Residue replacements in a minibinder against a C1q domain-containing protein

Target, a C1q domain-containing protein from Chryseobacterium glaciei: MKKHIFSLLAVINSLFSFSQIGINTPTPQKTLHVNGSLQVTRELNLGGDDATEGNAGNKGQILTSNGSGQVPNWTDPNTSAGSMTFSGLGERTTLSNIIQPSVTVYVPYETIPLISANLMYETSTNSFVVLKAGYYQCMAFIRFDFLSSPTGAANTGIFIVRNDFPNVIGAVTSSVISGQTGLYSNLAGIGYFNVGDKIKTAIIVGGKEWKYDVGNLSITRIN

Starting minibinder, 91 residues: MSEKEVEELRRKIKEIKNSKDLDFQEIKRVAEEVLENIDSFSKEQLKEIKEDIDEIMQKLFNAPAEKREEYYKAMAILNPVLKKIIEKLKQ

The target site combines strands bearing Asn155 to Phe159, Ala171, Thr173, Ile204 and Gly206 with loops bearing Gln100 to Thr104, Phe165 to Val168 and Gly207. The binder faces it with helices 3 and 4. Residues numbered 100 or above are the target's, and all others named are the binder's. Every structure and binding effect described here is computed, and none is measured.

Round 1. What happens to binding when the binder carries aspartate in place of Asn79?

Prediction: Binding probably improves. On helix 4, asparagine rests against target Thr104 and hydrogen-bonds to its backbone. Aspartate keeps both contacts and adds a bond to the threonine hydroxyl, a good partner for a carboxylate, which may explain the gain. This becomes the running best.

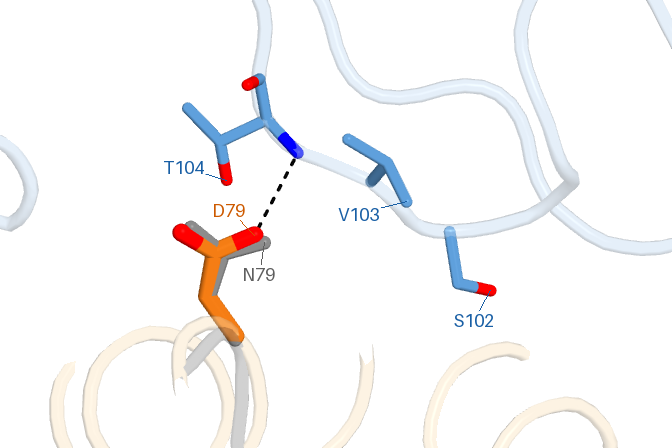
Aspartate (orange) in place of Asn79 (gray), with target Ser102, Val103 and Thr104 in blue. These views use one predicted model apiece and draw its polar contacts as dashes; the discussion ignores those that don't recur across predictions.

Round 2. Before asparagine in place of Ser2 goes on the order sheet, does it hurt binding?

Prediction: No, it should be essentially neutral. Neither residue at this loop position makes lasting contact with the target. Ser2 stays.

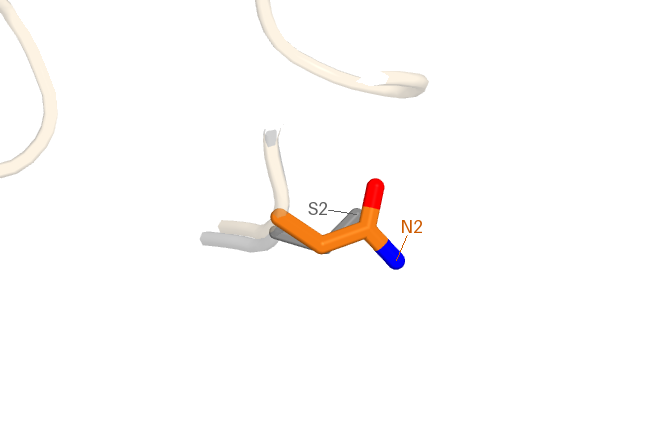
Asparagine in place of Ser2, with no target residue near enough to draw.

Round 3. True or false: a variant with glutamine in place of Ala76 binds about as well as the running best?

Prediction: False; it is expected to bind worse. Alanine on helix 4 fits against target Phe165 and Pro166. Glutamine trades the Phe165 packing for a bond to that residue's backbone, and binder Tyr72 loses target Val168. The compact methyl group seems a better fit and stays.

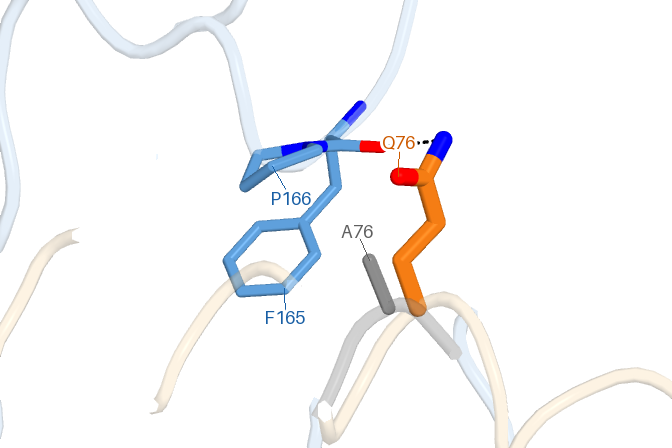
Glutamine in place of Ala76, beside target Phe165 and Pro166.

Round 4. With valine in place of Ile86, would binding suffer?

Prediction: Yes, modelled binding suffers greatly. Both residues reach target Gln100 from helix 4, so the contacts do not explain why losing one carbon costs so much. Ile86 stays.

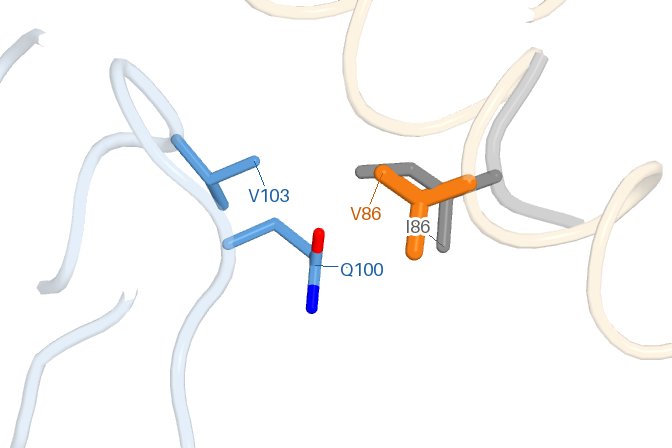
Valine in place of Ile86, near target Gln100 and Val103.

Round 5. How does binding shift, if at all, with glutamine in place of Ile86?

Prediction: Computed binding shifts sharply downward. Glutamine still touches target Gln100, but binder Asp54 and Lys83 lose their bonds to the backbones of Gly207 and Thr104, respectively. Together with valine, this suggests that both the size and the nonpolar character of isoleucine matter, and it is retained.

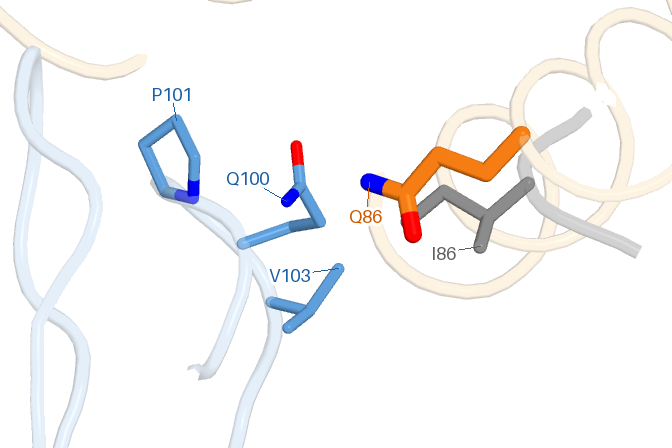
Glutamine in place of Ile86, near target Gln100, Pro101 and Val103.

Round 6. What happens to binding with threonine in place of Tyr72?

Prediction: Binding probably deteriorates severely. Tyrosine on helix 4 lies against a hydrophobic patch of target Phe159, Phe165 and Val168. Threonine only grazes Phe165 and Pro166, and appears too short to cover the patch. Binder Leu82 gains target Val103, but Asp54 loses its Gly207 bond. Tyr72 stays.

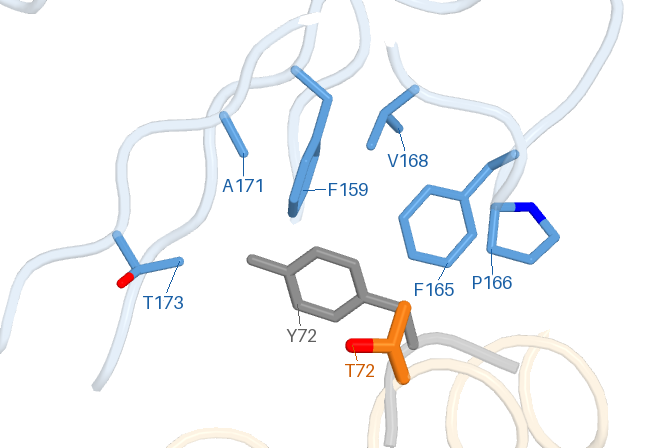
Threonine in place of Tyr72, facing target Phe159, Phe165, Pro166 and Val168.

Round 7. Before tyrosine in place of Gln58 is ordered, does it hurt binding?

Prediction: Yes, predicted binding suffers badly. On helix 3, Gln58 bonds through its backbone to target Asn155 and lies against Gly206. Tyrosine merely leans on Asn155, while the bonds from binder Lys50 to Gln100 and Asp54 to Gly207 disappear. The ring may be too bulky for the helix to settle closely. Gln58 stays.

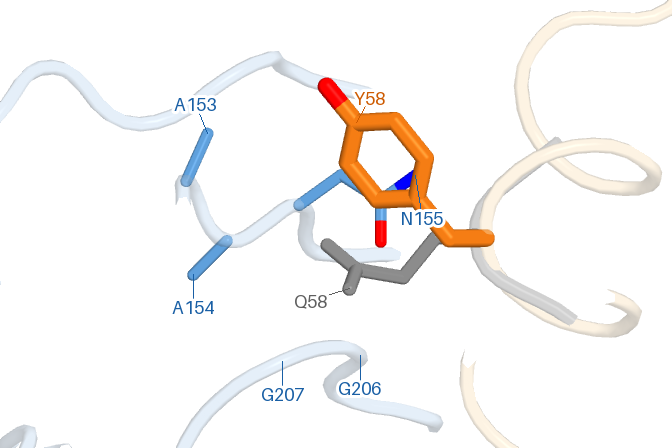
Tyrosine in place of Gln58, near target Asn155, Gly206 and Gly207.

Round 8. True or false: asparagine in place of Phe61 leaves binding about equal to that of the running best?

Prediction: False; computed binding is far worse. From helix 3, phenylalanine covers target Asn155, Thr156, Thr173 and Ile204. The variant cannot be placed reliably on the target, so its contacts are unknown, though asparagine may be too short to reach these strands. The replacement is dropped.

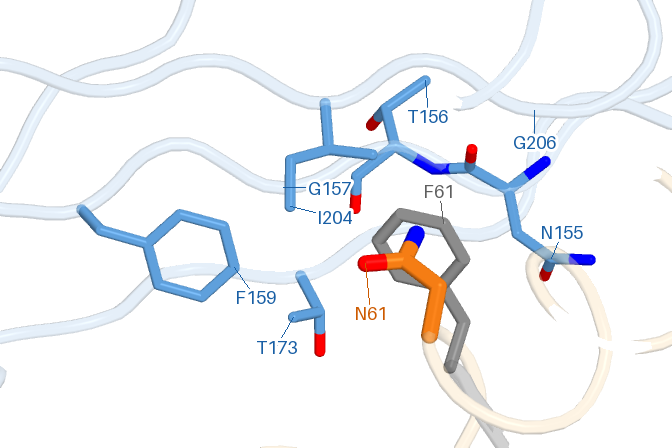
Asparagine in place of Phe61, laid onto the earlier design's pose near target Asn155, Thr156, Thr173 and Ile204.

Round 9. With phenylalanine in place of Tyr72, would binding suffer?

Prediction: No, it is expected to hold steady. Phenylalanine keeps target Phe159, Phe165 and Val168 and also touches Ala171 and Thr173. Given the threonine result, the ring seems important and its hydroxyl dispensable. The running best keeps tyrosine.

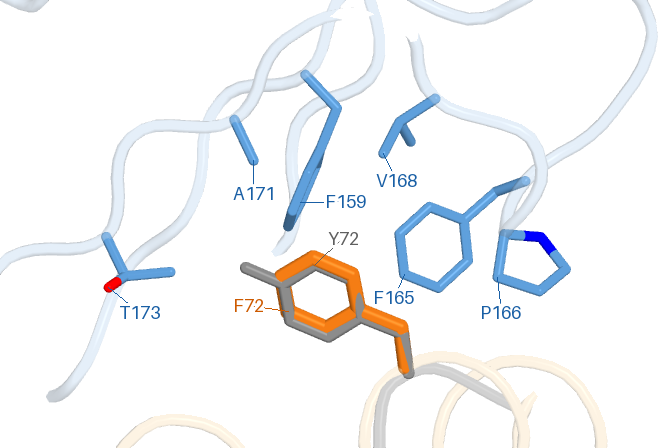
Phenylalanine in place of Tyr72, among target Phe159, Phe165, Val168, Ala171 and Thr173.

Round 10. How does binding shift, if at all, with asparagine in place of Lys73?

Prediction: It probably does not shift. Lysine on helix 4 rests on target Pro166, which asparagine only brushes, so this contact appears to contribute little. Lys73 stays.

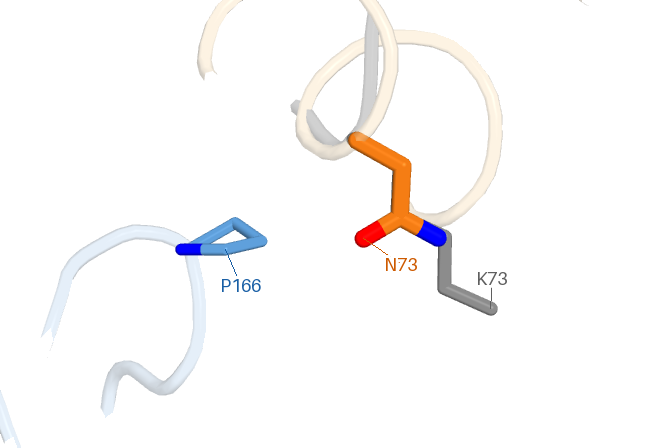
Asparagine in place of Lys73, beside target Pro166.

Round 11. What happens to binding when the binder carries aspartate in place of Gln58?

Prediction: Binding probably deteriorates. Aspartate bonds to target Asn155 but gives up Gly206, and the bonds from binder Lys50 to Gln100 and Asp54 to Gly207 vanish again. Since a shorter and a bulkier residue disturb the same neighbours, glutamine may help seat helix 3. It stays.

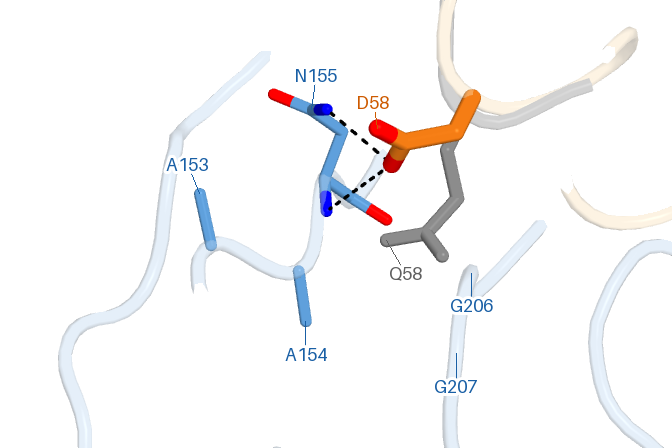
Aspartate in place of Gln58, near target Asn155, Gly206 and Gly207.

Round 12. Before tyrosine in place of Lys50 goes on the order sheet, does it hurt binding?

Prediction: No, it is actually predicted to help. Lysine on helix 3 bonds to target Gln100, whereas tyrosine bonds to the backbone of Pro101. A stiffer side chain meeting a backbone carbonyl may give a steadier link than two flexible side chains do. Tyr50 joins Asp79 in the running best.

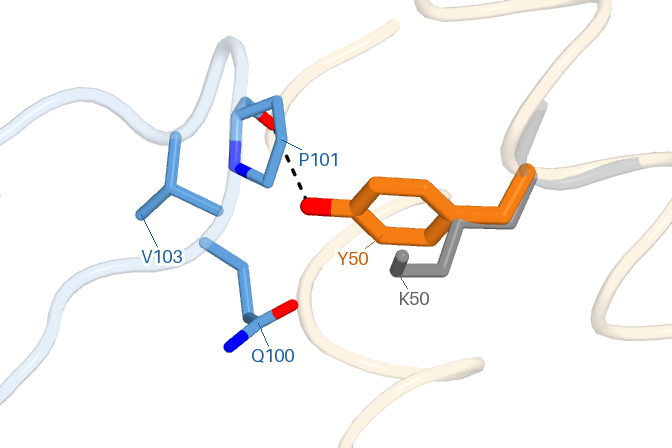
Tyrosine in place of Lys50, near target Gln100, Pro101 and Val103.

Round 13. True or false: a variant with phenylalanine in place of Asp54 and the running best bind about equally?

Prediction: False; modelled binding is worse. Aspartate on helix 3 bridges target Ser102 and the Gly207 backbone with hydrogen bonds. Phenylalanine instead spreads over Ala153 to Asn155, Gly206 and Gly207, and the binder shifts. New bonds form, including one from Asp79 to Ser102, but Tyr50 loses its Pro101 bond, and Met57 and Gln58 lose packing. The gains apparently do not repay these losses, and Asp54 stays.

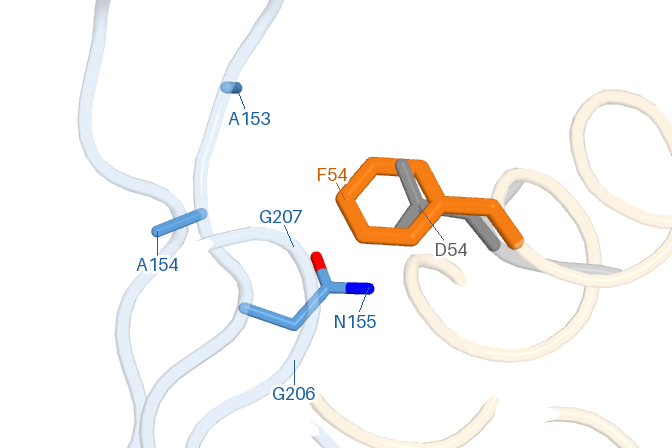
Phenylalanine in place of Asp54, with the old binder laid onto the new pose near target Ala153 to Asn155, Gly206 and Gly207.

Round 14. With glutamine in place of Phe61, would binding suffer?

Prediction: No, computed binding actually improves. Glutamine exchanges the ring's packing for hydrogen bonds to the backbones of target Asn155 and Gly157. Binder Asn62 gains a bond to Thr173, and Glu69 and Tyr72 meet Pro166, although Tyr72 loses Ala171 and Met75 loses Phe165 and Ile204. One carbon longer than asparagine, glutamine plausibly reaches backbone groups that the shorter amide cannot. Gln61 is carried forward.

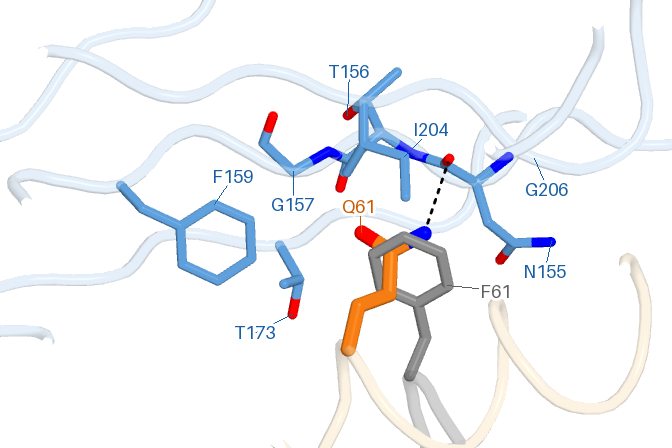
Glutamine in place of Phe61, facing target Asn155, Gly157, Thr173 and Ile204.

Round 15. How does binding shift, if at all, with isoleucine in place of Asp54?

Prediction: Expected binding falls steeply. Isoleucine touches target Pro101 and Ser102 and keeps a bond from its own backbone to Ser102, but cannot make aspartate's side-chain bonds. Binder Tyr50 moves from Pro101 to Gln100 and Gln61 loses Gly157, while Met75 and Ala76 regain Phe165. Both nonpolar replacements suggest that the polar bridge matters. Asp54 stays.

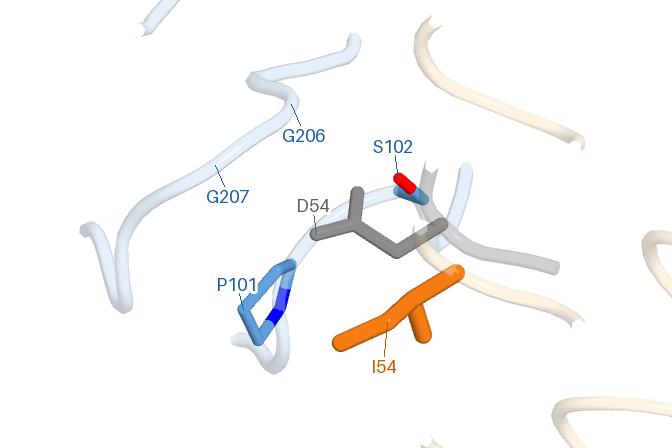
Isoleucine in place of Asp54, near target Pro101, Ser102, Gly206 and Gly207.

The overall best design carries tyrosine in place of Lys50, glutamine in place of Phe61 and aspartate in place of Asn79. It is predicted to bind far better than the starting design, and its interface is modelled with confidence.

Final sequence: MSEKEVEELRRKIKEIKNSKDLDFQEIKRVAEEVLENIDSFSKEQLKEIYEDIDEIMQKLQNAPAEKREEYYKAMAILDPVLKKIIEKLKQ

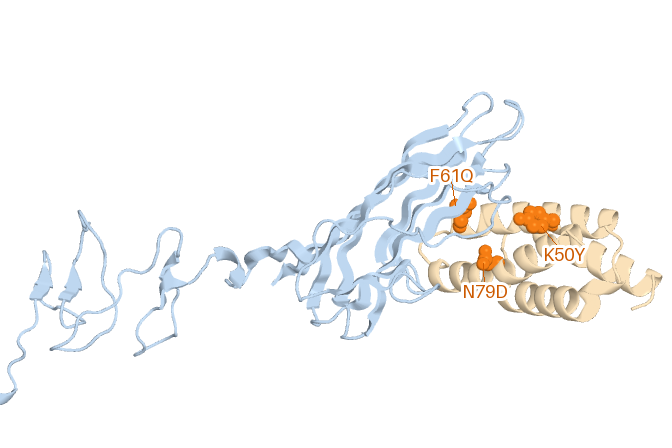
The whole final complex, with the target pale blue, the binder pale orange and side chains that differ from the start as orange spheres.

For this target, the predictions favor well-placed hydrogen bonds along binder helix 3, many of them to the target's backbone. They favor tyrosine at 50 for Pro101, aspartate at 54 to bridge Ser102 and Gly207, glutamine at 58 against Asn155 and Gly206, and glutamine at 61 to reach Asn155 and Gly157. On helix 4 they favor an aromatic ring at 72 over Phe159, Phe165 and Val168, a small residue at 76, aspartate at 79 for Thor104, and isoleucine at 86 beside Gln100. Positions 2 and 73 both tolerate asparagine. The predictions argue against nonpolar residues at 54, tyrosine or aspartate at 58, asparagine at 61, threonine at 72, glutamine at 76, and valine or glutamine at 86.